Q: The target is UPF0102 protein VCB98_03360.

Target sequence: MSRERGKAAETFAEQWLAQKGLQPLERNLHLAGAELDLVMLDGDTVVFVEVRHRQQDDYGDGIETVSRRKRRLMARAAECFMATRGPDRDGRFDLIAIDGSLESPRIDWLPDAFDLDDI

Starting binder: SEEEEEKEDRLFVKAFKEGVKFILEKLDAGDDNVTLEEVMEVVEKFFAEHPEYYAHLKPELIVDLEGLLEELLAKR

Predicted structure:
């Protein structure tokens, strides 16, 4: 998957979520050994968004699973990021799954797709 | 083990929070001269006060913490 295509999907997801009332904070945040696709605010809650984009000519039968190790590193990065925003900040992980072309996509938004307590 | 890896990650976050707390407190007090050396002294003191963590304290964890806190200081 090209880097340009991944950036387009992230931009689309960010704008789509902004229309739902979330405020953008960061994109492609590299922290504590992980990369977080989007970081947004939903009120006082920091929302870390994983963006998945699947097109017709992509190989693979399903959504790429996030390994346990990757989820650990993502959670560690999220906790570190929240610490820089002040003590006792709430956070959650959401998934945006985009199927099809960005001109005519199907969008699935799964709030709380990953449990921070599993980490 | 899986349980040991989780403990290491929690220790990483706890130590990082101690360093960040120090940085933020100094900035709130108007101190622009916070150095990485001072921040790492806070982190080392945290570990010294918690000897139960020694079994989980690996050299790469300290190096990773130092790098992350250094980046934070550079961006402030």
């Amino acid at each position: 998957m090209s880097r340009e295509r991944g950036k387009a999907a992230e931009t689309f997801a960010e704008q789509w979520l902004a229309q739902k009332g979330l405020q953008p904070l960061e994109r492609n945040l590299h922290l504590a050994g992980a990369e977080l696709d989007l970081v947004m605010l939903d009120g006082d809650t920091v929302v870390f968004v994983e963006v998945r984009h699947r097109q017709q000519d992509d190989y693979g039968d399903g959504i790429e699973t996030v390994s346990r190790r990757k989820r650990r590193l993502m959670a560690r990065a999220a906790e570190c990021f929240m610490a820089t925003r002040g003590p006792d900040r709430d956070g959650r992980f959401d998934l945006i799954a985009i199927d099809g072309s960005l001109e005519s996509p199907r969008i699935d938004w799964l709030p709380d797709a990953f449990d921070l307590d599993d980490i | 083990s899986e349980e040991e890896e989780e403990k290491e990650d929690r220790l990483f976050v706890k130590a990082f929070k101690e360093g960040v707390k120090f940085i933020l407190e100094k900035l709130d007090a108007g101190d622009d001269n916070v150095t990485l050396e001072e921040v790492m002294e806070v982190v080392e003191k945290f570990f010294a006060e918690h000897p139960e963590y020694y079994a989980h304290l690996k050299p790469e964890l300290i190096v990773d913490l130092e790098g992350l806190l250094e980046e934070l200081l550079a961006k402030r």

All structures here are predicted, and the binding outcomes are computed from their interfaces rather than measured.

True or false: the binder mutations E2->Y + F12->Q change binding very little.

A: False; predicted binding deteriorates. In the starting binder, E2 forms a salt bridge with target R68, and F12 rests against target R76 and C80. The variant has no reliable pose, perhaps because it gives up both a charge pair and a hydrophobic contact.

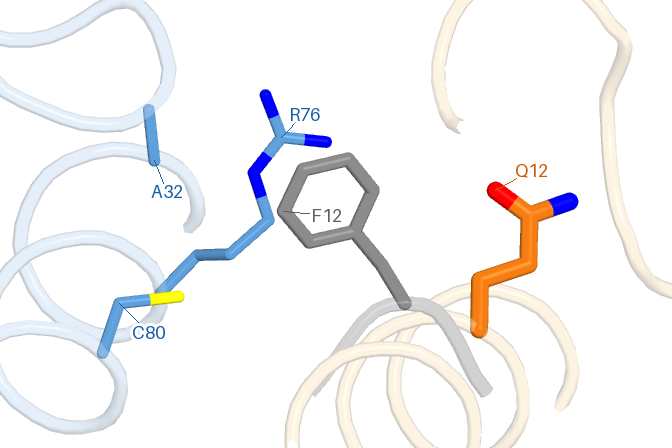
F12->Q overlaid on the starting pose near target A32, R76 and C80, with the old side chain gray, the new one orange and target residues blue. Throughout, dashed lines are the polar contacts of just the one model drawn; the discussion ignores those that don't recur across predictions.

Q: Would D9->Q + K17->N outcompete the starting baseline?

A: No, it is predicted to lose. Binder D9 pairs with target R72 and R76, and binder K17 with target E79. Neutral amides cannot form those salt bridges, which may explain why the variant's placement is uncertain.

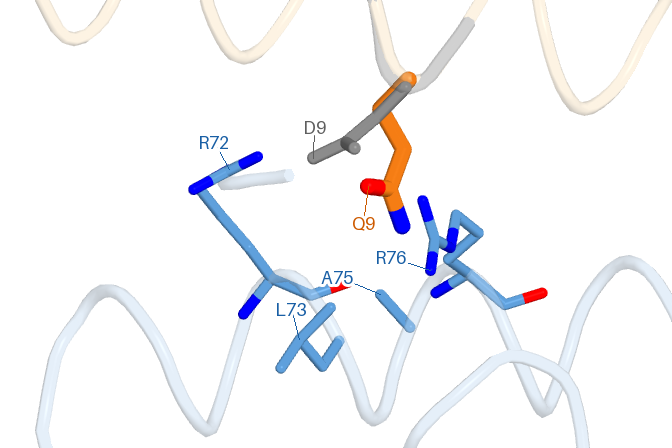
D9->Q overlaid on the baseline pose near target R72 and R76.

Q: How does K17->Y + L72->I affect binding strength?

A: Predicted strength decreases, and no dependable pose emerges. Tyrosine removes the charge facing target E79, while isoleucine reshapes the side chain touching target T84. Either could be responsible.

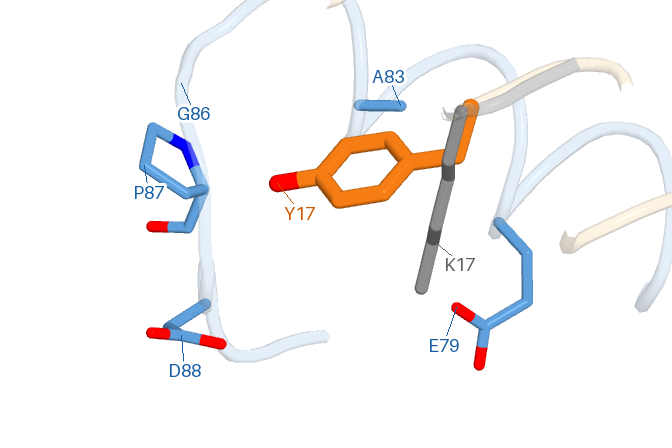
K17->Y overlaid on the baseline pose near target E79 and A83.

Q: Does R10->Y + F16->M gain or lose affinity?

A: It loses predicted affinity. Binder R10 only grazes target I119, whereas binder F16 lies against target C80, A83 and T84. Losing that ring seems the likelier cost, though the variant's contacts are unresolved.

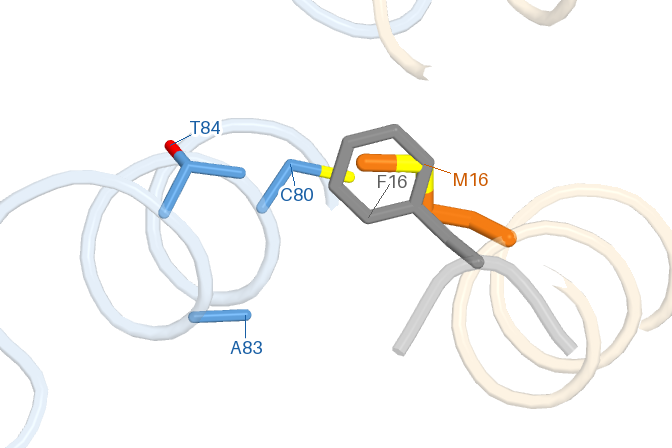
F16->M beside target C80, A83 and T84.

Q: With E2->A + R10->K + F16->Q + L68->K, would binding suffer?

A: Yes, modelled binding suffers, with no clear pose. Binder position 10 stays positive, but the acid facing target R68 disappears. Polar groups also replace binder F16 and L68, plausibly a poor match for target C80 and L31, which they respectively touch.

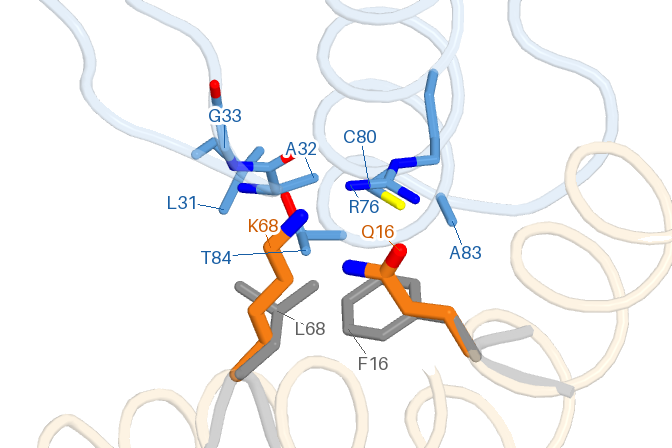
F16->Q + L68->K overlaid on the baseline pose near target L31, A32, C80 and T84.

Q: True or false: D9->S + E60->M changes binding very little.

A: False; predicted binding improves greatly, making this the baseline. Binder S9 touches target R72, giving up aspartate's two salt bridges. Binder E60 has no stable contact, while M60 brushes target A32, G33 and R76.

Elsewhere, binder E6 now pairs with target R72, and binder F16 and D64 reach target L31. Binder L68 leaves target A32, and binder L72 leaves target T84. This resettling may explain the gain, but neither mutation can be credited alone.

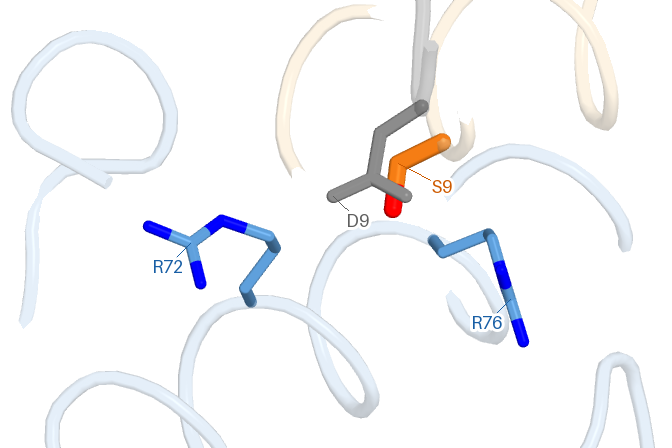
D9->S beside target R72 and R76.

Q: Would F12->G + D64->Y outcompete this baseline?

A: No, it is expected to lose heavily, and its pose is uncertain. Glycine removes the ring lying against target A32, R76 and C80, and may loosen the binder's first helix. Bulky tyrosine replaces an aspartate that hydrogen-bonds to the backbone of target A32.

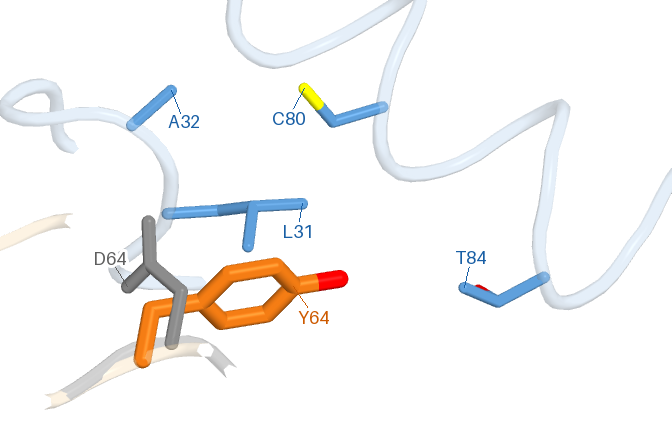
D64->Y overlaid on the baseline pose near target L31 and A32.

Q: What does E2->D + F16->S do to binding strength?

A: Predicted strength falls sharply, leaving no trustworthy pose. Aspartate keeps the charge that pairs with target R68, but little serine cannot cover target L31, C80 and T84 as phenylalanine does, making it the stronger suspect.

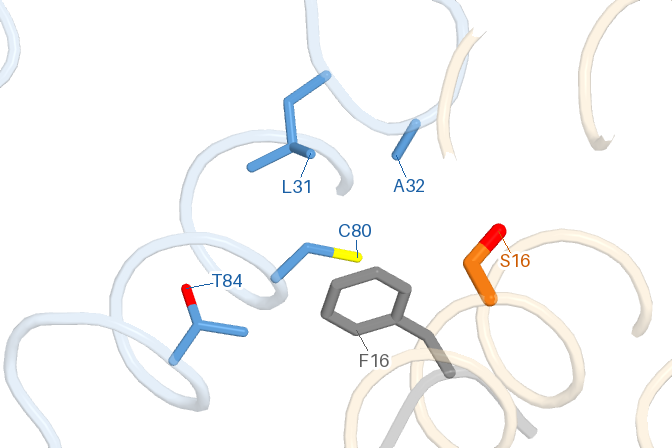
F16->S beside target L31, A32, C80 and T84.

Q: Does E6->A + L72->R gain or lose affinity?

A: It gains predicted affinity, and both mutations join the baseline. Alanine surrenders a salt bridge to target R72. On the binder's third helix, however, arginine replaces a leucine lacking stable contact and hydrogen-bonds to the backbone of target T84, possibly outweighing that loss.

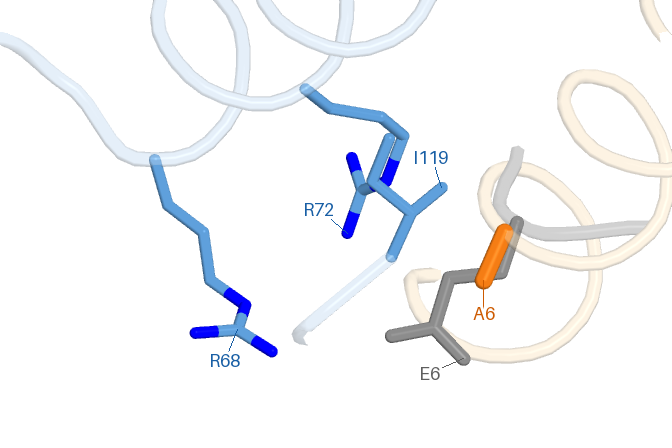
E6->A beside target R68, R72 and I119.

Q: Would binding suffer with F12->Y + V20->A + N33->E + H56->E?

A: No, it is predicted to hold steady, so the baseline stays. Tyrosine keeps phenylalanine's partners, while alanine retains little of valine's contact with target T84. Binder positions 33 and 56 make no lasting contact before or after, and binder E71 gains a salt bridge to target R85. Small effects may cancel.

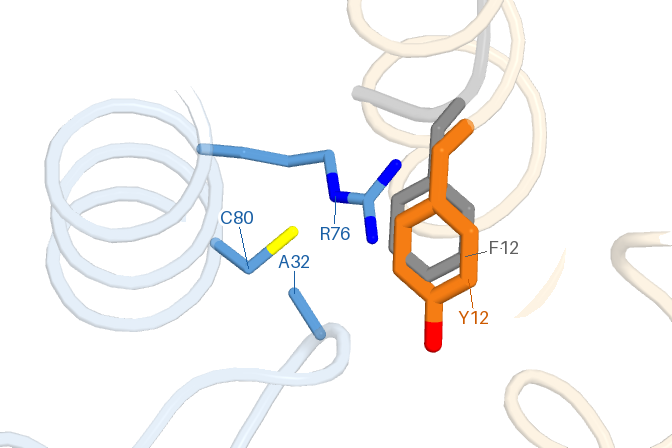
F12->Y beside target A32, R76 and C80.

Q: True or false: F12->Y + K17->I changes binding very little.

A: False; computed binding weakens. Tyrosine again preserves the ring's contacts, pointing suspicion at isoleucine, which loses lysine's salt bridge to target E79 and only skims target A83.

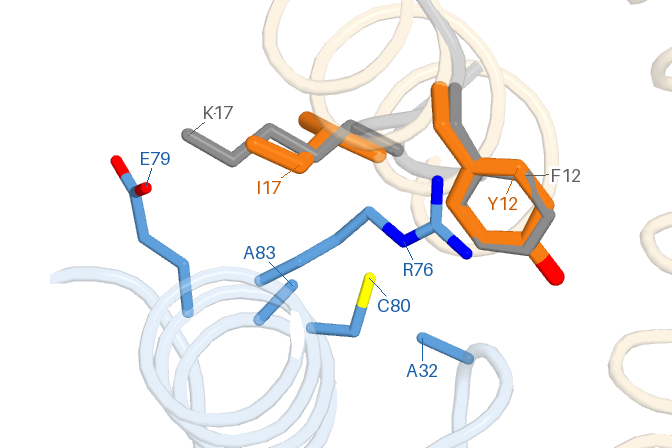
F12->Y + K17->I beside target A32, R76, E79, C80 and A83.

Q: Would E5->L + R72->H outcompete the baseline?

A: No, it is predicted to fall far behind, without a settled pose. Leucine cannot replace binder E5's salt bridges to target R69 and R72, and histidine may be too short to reach the backbone of target T84.

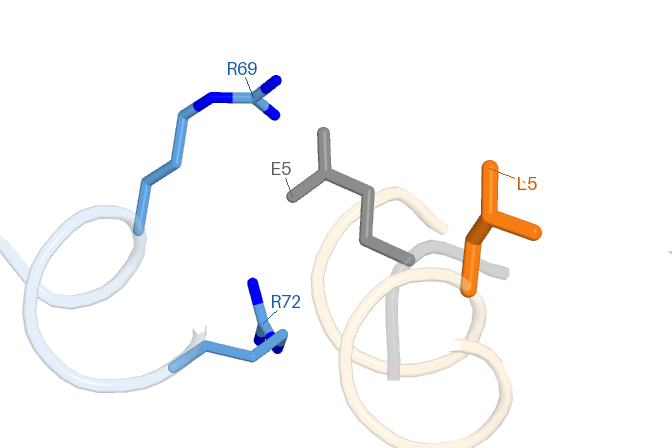
E5->L overlaid on the baseline pose near target R69 and R72.

Q: What is the impact of D64->W + R72->H?

A: Modelled binding strength drops steeply. Tryptophan spreads over target L29, H30 and L31, trading a backbone hydrogen bond at target A32 for one at H30. Histidine loses the bond to target T84, and binder K17 leaves target A83. The larger ring apparently cannot make up for these losses.

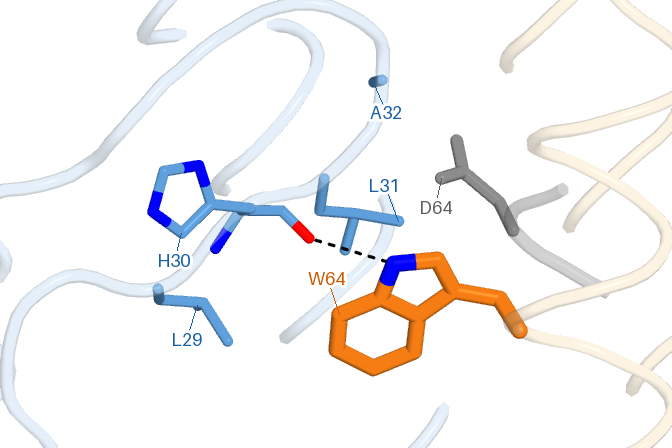
D64->W beside target L29, H30, L31 and A32.

Q: Does E2->Q + D64->L gain or lose affinity?

A: It loses much of its predicted affinity and cannot be placed reliably. Glutamine lacks the charge for target R68, and leucine's side chain cannot hydrogen-bond to the backbone of target A32. Both losses may matter.

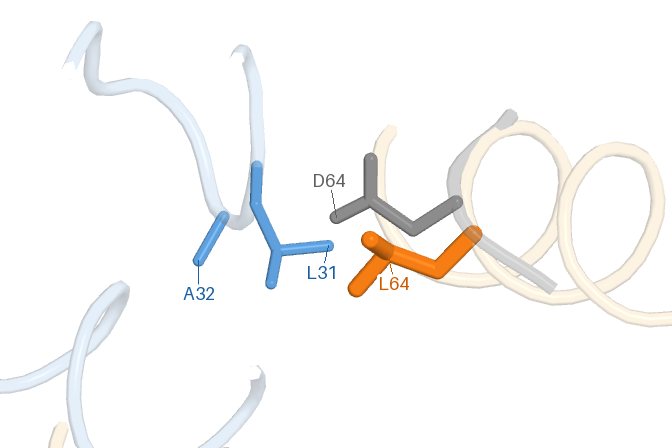
D64->L overlaid on the baseline pose near target L31 and A32.

Q: If the binder carried E2->D + F12->Y + L24->Q + R76->Q, would binding suffer?

A: No, predicted binding improves, and all four enter the baseline. Binder D2 pairs with target R72 as well as R68. Binder Y12 keeps the ring's contacts, while binder K17 lies less closely against target E79 but retains its salt bridge. Binder positions 24 and 76 have no regular partner either way. The added charge pair is a plausible cause, though it is not isolated.

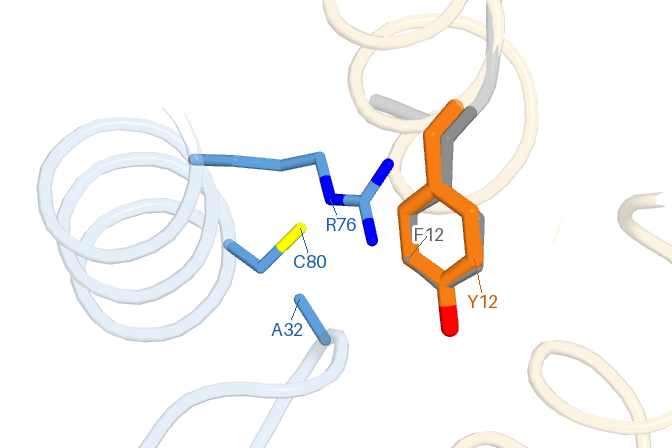
F12->Y beside target A32, R76 and C80.

Q: True or false: E5->Y + F16->Y changes binding very little.

A: False; predicted binding deteriorates. Binder Y5 merely brushes target R72, losing both of glutamate's salt bridges. Binder Y16 keeps target L31 and C80 but loses T84, and binder S9 slips off target R72. Either tyrosine could contribute.

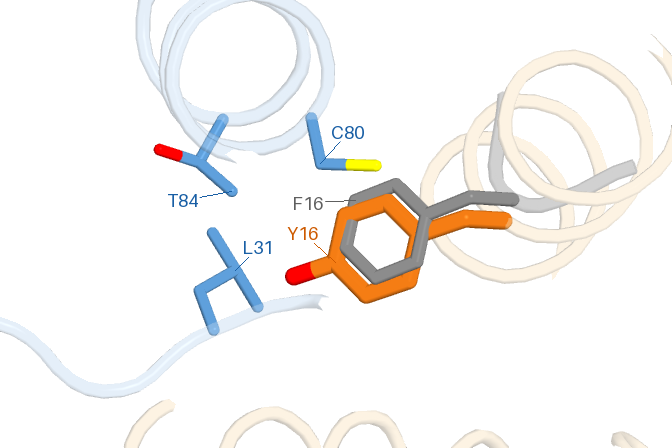
F16->Y beside target L31, C80 and T84.

Q: Would E5->M + E8->D outcompete the baseline?

A: No, it is expected to lose. Methionine still touches target R69 and R72 but cannot pair with their charges, and binder D2 loses its bridge to target R72. Binder D8 turns a glancing contact with target R76 into a salt bridge, apparently too little compensation.

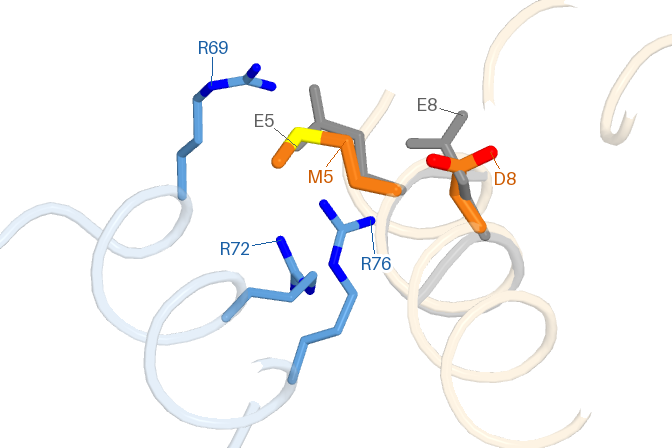
E5->M + E8->D beside target R69, R72 and R76.

Q: Which design comes out best overall?

A: The binder carrying E2->D + E6->A + D9->S + F12->Y + L24->Q + E60->M + L72->R + R76->Q. Its interface is confidently modelled, and it is predicted to bind far better than the start.

Final binder: SDEEEAKESRLYVKAFKEGVKFIQEKLDAGDDNVTLEEVMEVVEKFFAEHPEYYAHLKPMLIVDLEGLLEERLAKQ

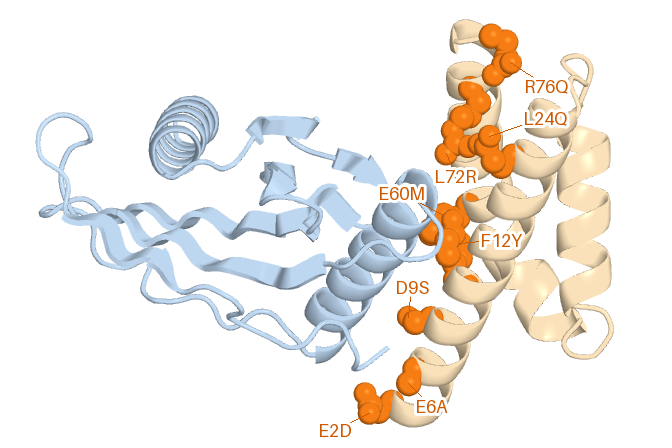
The final complex, with the target pale blue, the binder pale orange and side chains that differ from the start as orange spheres.

Q: What does this target want from a binder?

A: Along the binder's first helix, the predictions favor acids at 2 and 5 facing target R68, R69 and R72, and lysine at 17 facing target E79. Between them, they favor phenylalanine or tyrosine at 12 and phenylalanine at 16, around target C80. Binder S9, R10, V13 and V20 add supporting contacts.

On the third helix, they favor methionine at 60 against target A32 and G33, and leucine at 68 against target T84. Aspartate at 64 and arginine at 72 supply hydrogen bonds to the target backbone at A32 and T84, respectively.

Because the mutations come in groups, individual roles remain inferences, and some salt bridges, such as those from binder positions 6 and 9, appear expendable. Still, the predictions argue against neutralizing binder positions 2, 5 or 17, removing the rings at 12 or 16, placing bulky hydrophobic residues at 64, or shortening the arginine at 72 to histidine.